# Fitting an antibody to an HPt domain

The target is an HPt domain-containing protein from Pseudomonadota. Its binding site is a mostly helical surface that mixes hydrophobic side chains with polar and charged ones.

Target sequence: MGDEKHLSIIRTSYLRDLQIQFQKEVTELIDIYLHDAKRKIANLHKALLDANYANYIGAVRELRLRSVDVGAIQFSYRCLQLEIAVQEMRLEFIKELTSLLESEFVAVQLALEHLKASKSQKGSYLIKEYS

Starting antibody Fv: VH: EVQLVESGGGLVQPDGSLRLSCAVSGYTIIDSDVINWIRQTPGKGLEWVASVYGSGLKFYNPSVKGRITISRDGSKNTFYLQMNSLRAEDTAVYYCAKEEPLGIPPALEVWGQGTLVTVSS VL: DIQLTQSPSSLSASVGDRVTITCRASKSLNYFDINLLNWYQQKPGRAPKLLIYAASNLQSGVPSRFSGSGSGTDFTLTISSLQPEDFATYYCQQNILFTSTFGQGTKVEIK

Here is the predicted structure of the unmutated complex.
């Protein structure tokens, strides 16, 4: 009961489908996603600093697609809003949306690390509450 | 279950002020959550008034420019709609509604029952 | 900004009829193959109820006689066999970039 809120952050059926598709351990898939997402967020900041909106929208699009893959649906919607803001030349929203995206990514990372710890622990320990 | 309850409606004279409340129960609002105020008049149907994010970001319909402000009671689960310089056209049932991330995009799934504001001469 | 125009403004139909309601947007609502349009039902004295999200996805608990279709600027809500409980007003809604707009509504009356 207590973890249903984390399920709204990560739709775990997506990770199972991804695991089946690539035949990899879910912990490895999470590590790949987190490493890639952190790099993409850093590229996003550089593109914004440089006013390079072509690179900005490209990085955000890839982040959206990879986040759907791991079931981070709300985070993917934030990425979509950023893509729309650039496409519509509504650049005044980009600072606020980037701030929200960064805050939401912290929650995504926490949820994925929690899931990773749960899969690494064989059943008999409850050592990863409140991760 | 998430529940929203509006209160604070009533009869008010033109140019008066009124503060509406939206109390959220069964769920603690996080930064990415969005509470919307929607009003309904017989002649105009549903009209979006304002949105507030759990983070404090706020957005307003241009039609209420400068007369309406939205706020949150500190970190609590109560949101306010302060309405000033009220006009007859502000007479409506006022709803608060919460976005739910059903997929992309989110939609207004959870609604309160509404509170009536009447601006009369 | 983005205007939504519903047609018709009202209609009367018999139980069992197929009913269609249209919503036209002043600007395309298709972004990256996602149609940012929702449909709501409102019965008298009640808050609106979500029927359809993202143009065509049926909300849980909504009868299968309701369906949504369309893309870009033109969207349709269909009731395949009208029931007495479908007497209501129907609204389309868009929520692009922190703003939200509703159509003016379509009132459906049962003969």
């Amino acid at each position: 009961m207590g973890d249903e809120k984390h399920l709204s952050i990560i739709r775990t059926s997506y990770l199972r489908d991804l695991q089946i598709q690539f035949q990899k351990e879910v912990t490895e898939l999470i590590d790949i996603y987190l490493h890639d997402a952190k790099r993409k967020i850093a590229n996003l900041h550089k593109a914004l600093l440089d006013a390079n909106y072509a690179n900005y929208i490209g990085a955000v699009r890839e982040l959206r697609l990879r986040s759907v893959d791991v079931g981070a649906i709300q985070f993917s919607y934030r990425c979509l809003q950023l893509e729309i803001a650039v496409q519509e030349m509504r650049l005044e929203f980009i600072k606020e949306l980037t701030s929200l995206l960064e805050s939401e990514f912290v929650a995504v990372q926490l949820a994925l690390e929690h899931l990773k710890a749960s899969k690494s622990q064989k059943g008999s320990y409850l050592i990863k509450e409140y991760s | 279950e998430v529940q929203l309850v509006e209160s604070g409606g009533g009869l008010v004279q033109p140019d008066g002020s009124l503060r509406l409340s939206c109390a959220v129960s069964g769920y603690t609002i996080i930064d990415s959550d969005v509470i919307n105020w929607i009003r309904q008049t017989p002649g105009k149907g549903l009209e979006w008034v304002a949105s507030v994010y759990g983070s404090g970001l706020k957005f307003y319909n241009p039609s209420v420019k400068g007369r309406i402000t939205i706020s949150r009671d500190g970190s609590k689960n109560t949101f306010y709609l302060q309405m000033n310089s009220l006009r007859a056209e502000d007479t409506a049932v006022y709803y608060c509604a919460k976005e739910e991330p059903l997929g992309i995009p989110p939609a207004l799934e959870v609604w309160g029952q509404g509170t009536l504001v009447t601006v009369s001469s | 900004d983005i205007q939504l125009t519903q047609s018709p403004s009202s209609l009367s139909a018999s139980v069992g009829d197929r009913v269609t309601i249209t919503c036209r947007a002043s600007k395309s609502l298709n972004y990256f193959d996602i149609n940012l349009l929702n449909w709501y039902q409102q019965k008298p004295g009640r808050a609106p109820k979500l029927l359809i999200y993202a143009a065509s996805n049926l909300q849980s608990g909504v009868p299968s006689r309701f369906s949504g279709s369309g893309s870009g600027t033109d969207f349709t809500l269909t009731i395949s066999s009208l029931q007495p409980e479908d007497f209501a007003t129907y609204y389309c809604q868009q929520n692009i970039l922190f703003t939200s707009t509703f159509g003016q509504g379509t009132k459906v009356e049962i003969k």

Numbering runs sequentially along each chain. At the start, the light chain lies against target L80, I84, E88 and F93, while the heavy chain meets target Q74, Y77 and L100. All structures and outcomes here are computer predictions of binding, not laboratory measurements. Each step makes its replacements in the best design so far and is compared with it.

## Around CDR-H2 and its companion loops

Problem: What happens when heavy-chain S55D puts a negative charge into CDR-H2?

Solution: The variant scores far below the starting design. The serine only grazes target L100, and with aspartate the antibody cannot be placed reliably. A charge beside that leucine may be costly because it would have to shed water without gaining a partner.

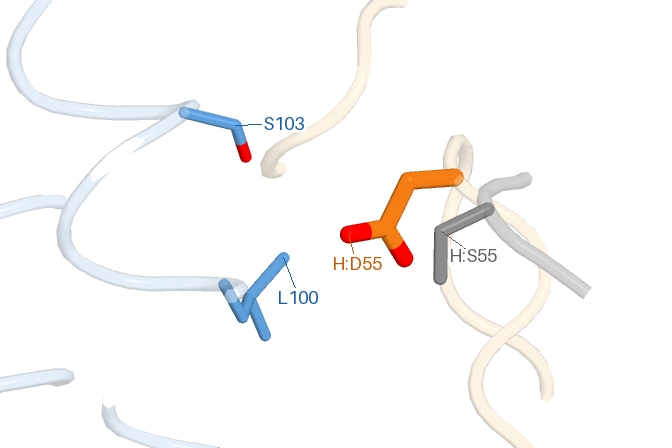
Heavy-chain S55D near target L100 and S103, with the old side chain gray, the new one orange and target residues blue. These views use one predicted model apiece and draw its polar contacts as dashes; the description keeps to bonds found in a majority of the models.

Problem: How does heavy-chain L57Y + light-chain F32T fare, adding a ring in CDR-H2 and removing one in CDR-L1?

Solution: It falls far below the start. Heavy-chain L57 rests on target E96 and L100, and light-chain F32 covers target L80 and E83. The variant has no dependable binding arrangement. Tyrosine may crowd its site, or threonine may leave target L80 uncovered, but this step cannot separate the two.

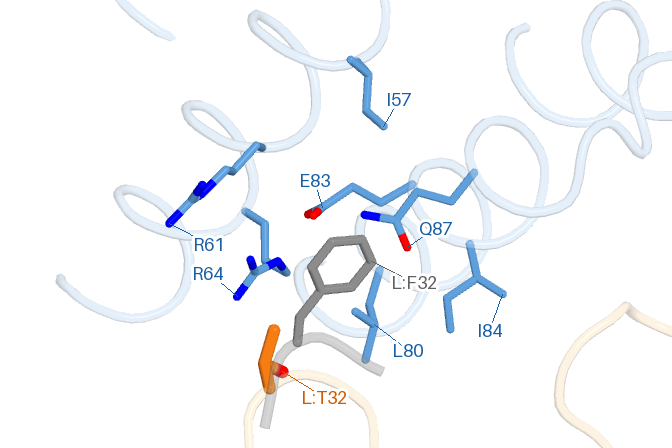
Light-chain F32T near target L80, E83 and I84.

Problem: What should we expect from heavy-chain P101R + light-chain L97V, in CDR-H3 and CDR-L3?

Solution: This pair scores far below the start, with no trustworthy model of the complex. Heavy-chain P101 touches target Q74, and its backbone hydrogen-bonds to target R11. Light-chain L97 nestles among target I84, A85, R90 and F93. The new arginine could repel target R11, and the shorter valine could underfill its patch.

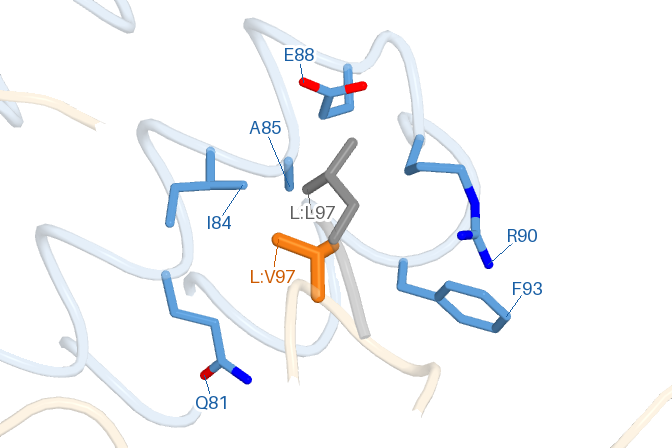
Light-chain L97V among target I84, A85, R90 and F93.

Problem: Suppose both replacements are nonpolar and lie in CDR-H3. Where does heavy-chain P101A+I104L land?

Solution: Far below the start. Originally the proline meets target R11 and Q74, and the isoleucine leans on target S76. The variant's placement is too uncertain to reveal new contacts. Alanine frees the backbone and leucine moves a side-chain branch, so together they may reshape the loop.

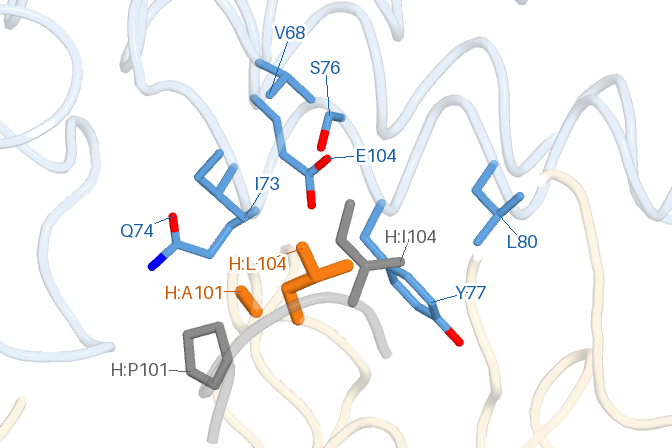
Heavy-chain P101A+I104L near target I73, Q74, S76 and Y77.

Problem: Back in CDR-H2, what does heavy-chain S55P do?

Solution: It scores about level with the start and is not kept. The serine's faint touch on target L100 gives way to no stable contact. Heavy-chain Y53 and L57 leave target L100, the first hydrogen-bonding to target Q81 and the second meeting target L97. The backbone of heavy-chain S32 bonds to target Q74, while light-chain L97 loses target A85. Gains and losses appear to cancel. Serine itself is evidently dispensable here, which suggests that the earlier trouble lies with aspartate.

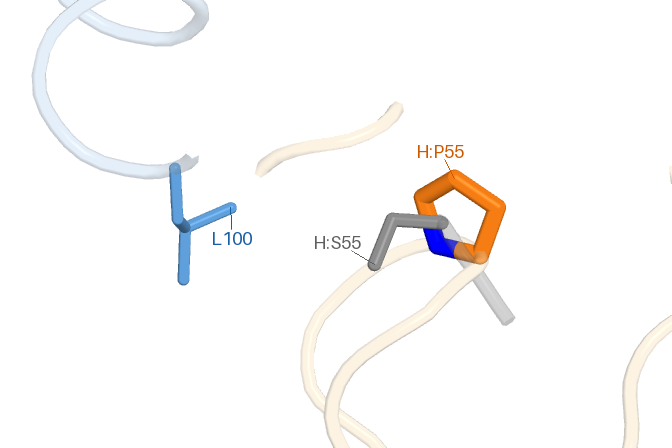
Heavy-chain S55P beside target L100.

## Side chains facing the target's helices

Problem: Light-chain Y31T keeps a hydroxyl in CDR-L1 on a smaller side chain. How does it compare?

Solution: The design drops far below the start. The tyrosine lies against target I84 and E88 and hydrogen-bonds to that glutamate. With threonine, no convincing complex emerges. The likely lesson is that a hydroxyl needs reach, and the ring supplies both that reach and a broad packing surface.

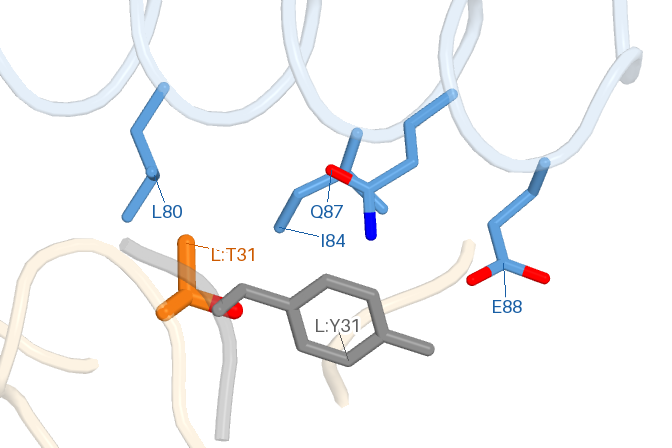
Light-chain Y31T laid onto the earlier design's pose, near target I84 and E88.

Problem: What follows when heavy-chain Y53G removes a side chain from CDR-H2?

Solution: The result scores below the start. The tyrosine rests against target L100, whereas glycine makes no lasting contact. Light-chain F98 also loses its hold on target F93. Reduced cover over these hydrophobic residues plausibly explains the decline.

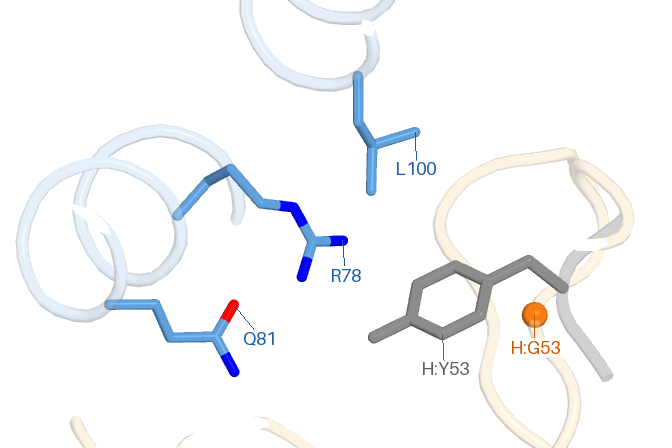
Heavy-chain Y53G near target R78, Q81 and L100.

Problem: Now take heavy-chain S32G + light-chain F98L, in CDR-H1 and CDR-L3. Which way does the design move?

Solution: It stays roughly even with the start, which remains the best design so far. Heavy-chain position 32 trades packing against target E104 for a backbone hydrogen bond to target R78, and heavy-chain D31 gains a bond to target S103. The new leucine meets target F93 and L97, as the phenylalanine does. However, heavy-chain I104 loses target S76 and light-chain I34 loses target L80. A tie like this can mean two neutral replacements or two opposing ones.

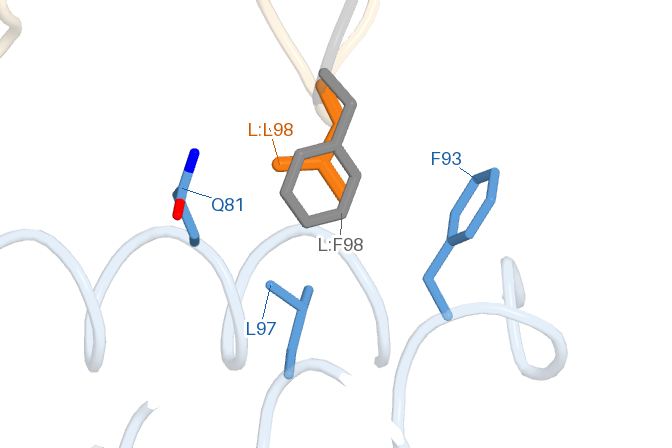
Light-chain F98L beside target Q81, F93 and L97.

Problem: How does a long, positive side chain do in CDR-H2, as heavy-chain Y53R?

Solution: It scores far below the start. Tyrosine's contact with target L100 gives way to a complex too uncertain to interpret. Since glycine costs less at this position, lost packing is probably only part of the reason. Arginine may also bring an unwelcome charge near target R78.

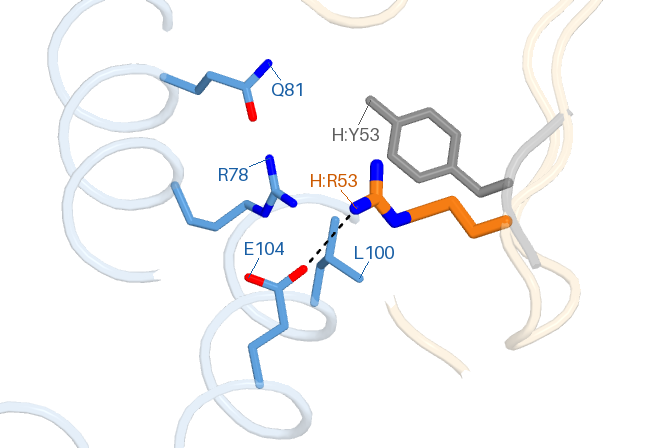
Heavy-chain Y53R near target R78, Q81, L100 and E104.

Problem: What comes of placing an aromatic ring in CDR-L3 with light-chain L97Y?

Solution: This variant comes in below the start. Tyrosine keeps the leucine's contacts with target I84 and F93 but loses A85 and R90. Elsewhere, heavy-chain L102 picks up target I9, while heavy-chain I104 leaves target S76. A flat ring seems to fit this patch less well than a branched leucine.

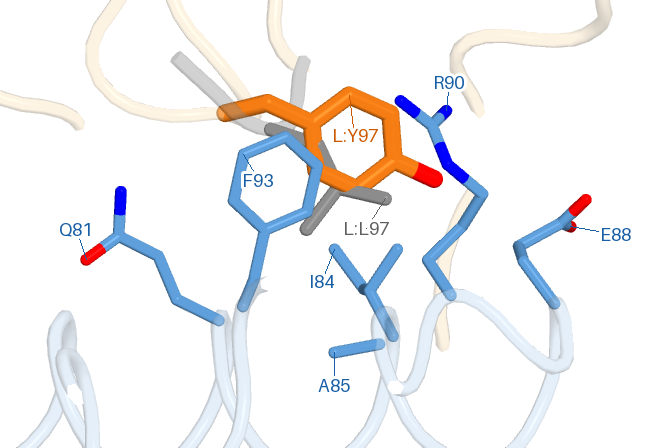
Light-chain L97Y among target I84, A85, R90 and F93.

## Around CDR-H1 and CDR-H3

Problem: What does heavy-chain S32G do on its own?

Solution: It scores above the start and becomes the best design so far. In place of serine's contact with target E104, the glycine backbone hydrogen-bonds to target Q74 and R78, and heavy-chain D31 bonds to target S103. Having no side chain probably lets the loop approach more closely. The comparison also implies that light-chain F98L cancels this benefit in the earlier pair.

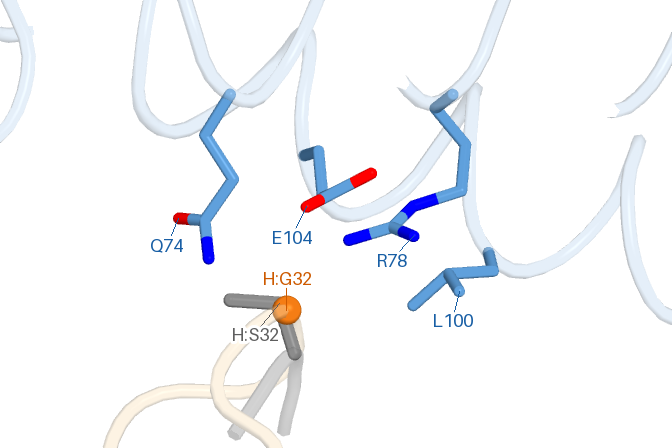
Heavy-chain S32G near target Q74, R78 and E104.

Problem: With that glycine carried forward, how does heavy-chain P106G + light-chain F98R fare?

Solution: It scores far below the best design so far, and the antibody sits differently on the target. Heavy-chain P106 rests on target Y77, but its glycine successor finds no consistent partner. Light-chain position 98 moves from target Q81, F93 and L97 to L18 and F22. A loosened loop, a charge in a hydrophobic patch, or both could be responsible.

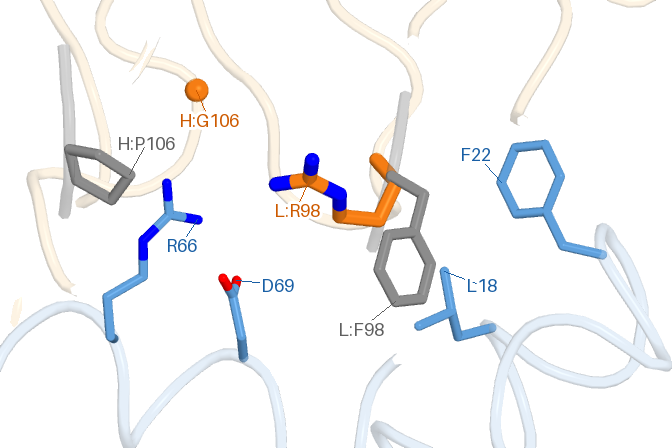
Heavy-chain P106G + light-chain F98R, with the earlier binder laid onto the variant's pose, near target L18, F22, R66 and D69.

Problem: Where do the neighbouring CDR-H3 replacements heavy-chain I104L+P105V leave the design?

Solution: They put it below the best design so far. The isoleucine touches target S76 and Y77, whereas leucine turns to target V68. Valine merely brushes target Y77, on which the proline sits. Heavy-chain Y53 gains a hydrogen bond to target Q81, apparently too little to offset the looser fit around target Y77.

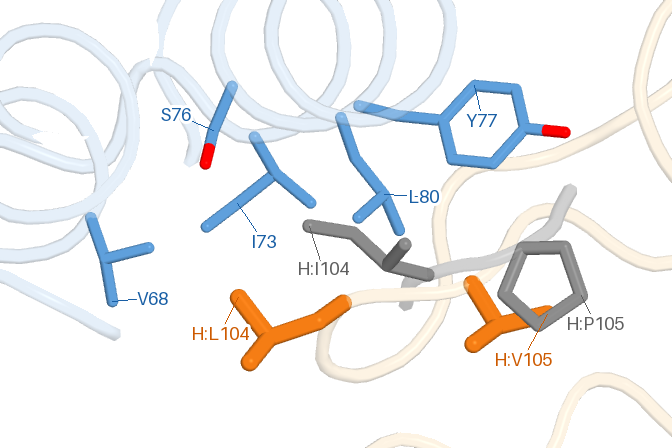
Heavy-chain I104L+P105V near target V68, S76 and Y77.

Problem: Consider heavy-chain G103L + light-chain N95D, adding bulk to CDR-H3 and charge to CDR-L3. What is the effect?

Solution: The pair scores above the best design so far, and both replacements are kept. Before and after, heavy-chain position 103 only skims target R11 and I73, and light-chain position 95 only skims target Y77.

The contacts change around them. Heavy-chain P101 exchanges its backbone bond to target R11 for one with the backbone of target Q74, and heavy-chain L102 settles against target R11 and I73. Heavy-chain I104 loses target S76, and light-chain I34 loses target L80. The gain may come from a shift in CDR-H3, but neither replacement can be credited alone.

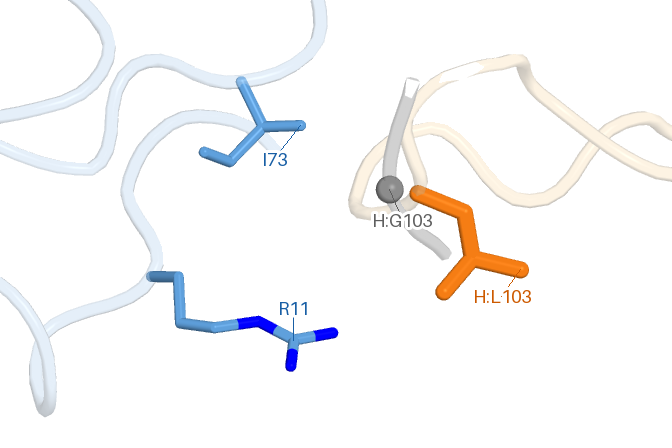
Heavy-chain G103L near target R11 and I73.

Problem: What if two isoleucines change, in CDR-H1 and CDR-H3, as heavy-chain I30G+I104M?

Solution: This design scores above the best design so far and takes its place. Heavy-chain position 104 moves from target I73 to lie along S76, Y77 and L80, a fit that methionine's flexible, unbranched chain may allow. Heavy-chain position 30 gives up target I9 and hardly reaches target K5. Its neighbours, though, now engage that lysine: heavy-chain Y27 by a hydrogen bond, T28 through its backbone and D33 by a salt bridge. Either loop, or both, could supply the gain.

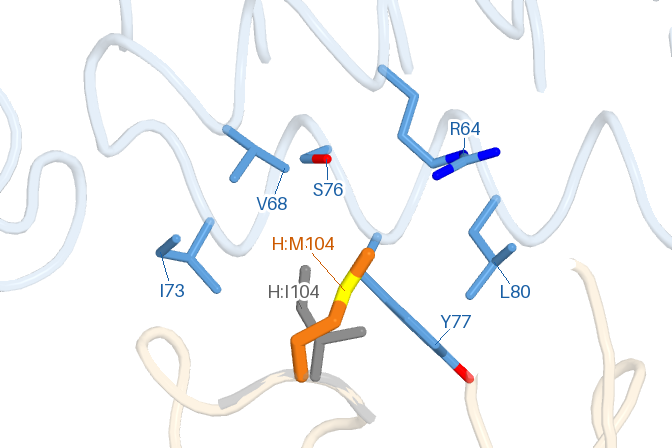
Heavy-chain I104M near target I73, S76, Y77 and L80.

Problem: How does the design respond to a small polar residue in CDR-H3, heavy-chain P101S?

Solution: It scores about the same as the best design so far, so proline stays. Serine preserves the packing and backbone bond with target Q74, and it hydrogen-bonds to the backbone of target S8, a residue that proline simply leans on. Heavy-chain Y27 loses its bond to target K5. In this setting the proline ring seems unnecessary, so we should hesitate to blame its loss alone for the earlier paired results.

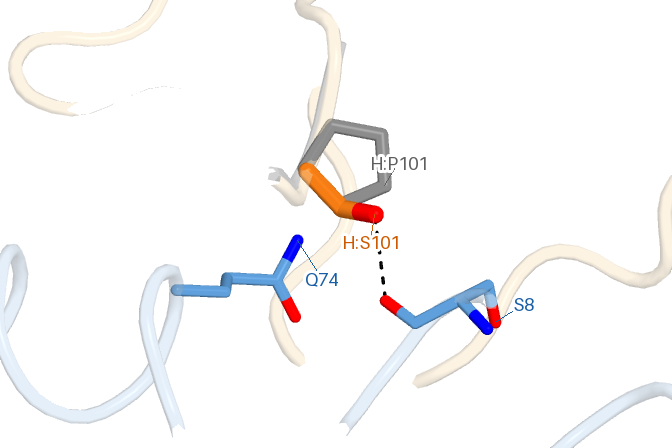
Heavy-chain P101S beside target S8 and Q74.

## The whole interface

The best design overall carries heavy-chain I30G+S32G+G103L+I104M and light-chain N95D. Its predicted binding scores far above the start, and its interface is modelled with confidence.

Final sequence: VH: EVQLVESGGGLVQPDGSLRLSCAVSGYTIGDGDVINWIRQTPGKGLEWVASVYGSGLKFYNPSVKGRITISRDGSKNTFYLQMNSLRAEDTAVYYCAKEEPLLMPPALEVWGQGTLVTVSS VL: DIQLTQSPSSLSASVGDRVTITCRASKSLNYFDINLLNWYQQKPGRAPKLLIYAASNLQSGVPSRFSGSGSGTDFTLTISSLQPEDFATYYCQQDILFTSTFGQGTKVEIK

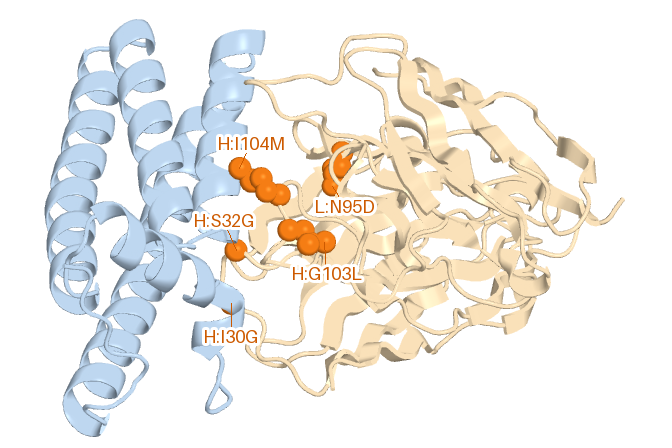
The final complex, with the target pale blue, the binder pale orange and side chains that differ from the start as orange spheres.

So what does this target want? On the light chain, the predictions favor the original aromatic and hydrophobic side chains: Y31 against target I84 and E88, L97 against target I84, A85 and R90, and F98 against target F93 and L97. Light-chain F32 covers target L80, though it is never replaced alone, and light-chain K27 forms an untested salt bridge with target E88.

On the heavy chain, they favor glycine at position 32, whose backbone reaches target Q74 and R78, and tyrosine at 53, against target Q81 and L100. Evidence from paired replacements supports heavy-chain M104, P105 and P106 as a nonpolar cover around target Y77. It also supports heavy-chain G30, whose polar neighbours hold target K5, and heavy-chain L103 together with light-chain D95. Heavy-chain position 101 accepts proline or serine, both keeping the backbone bond to target Q74.

The predictions argue against aspartate at heavy-chain 55 and arginine or glycine at heavy-chain 53, all near target L100. They also disfavor shrinking light-chain Y31 to threonine or F98 to leucine, and enlarging light-chain L97 to tyrosine. Overall, they favor keeping the target's hydrophobic patches covered while the heavy-chain loops bring their backbones close to its polar residues.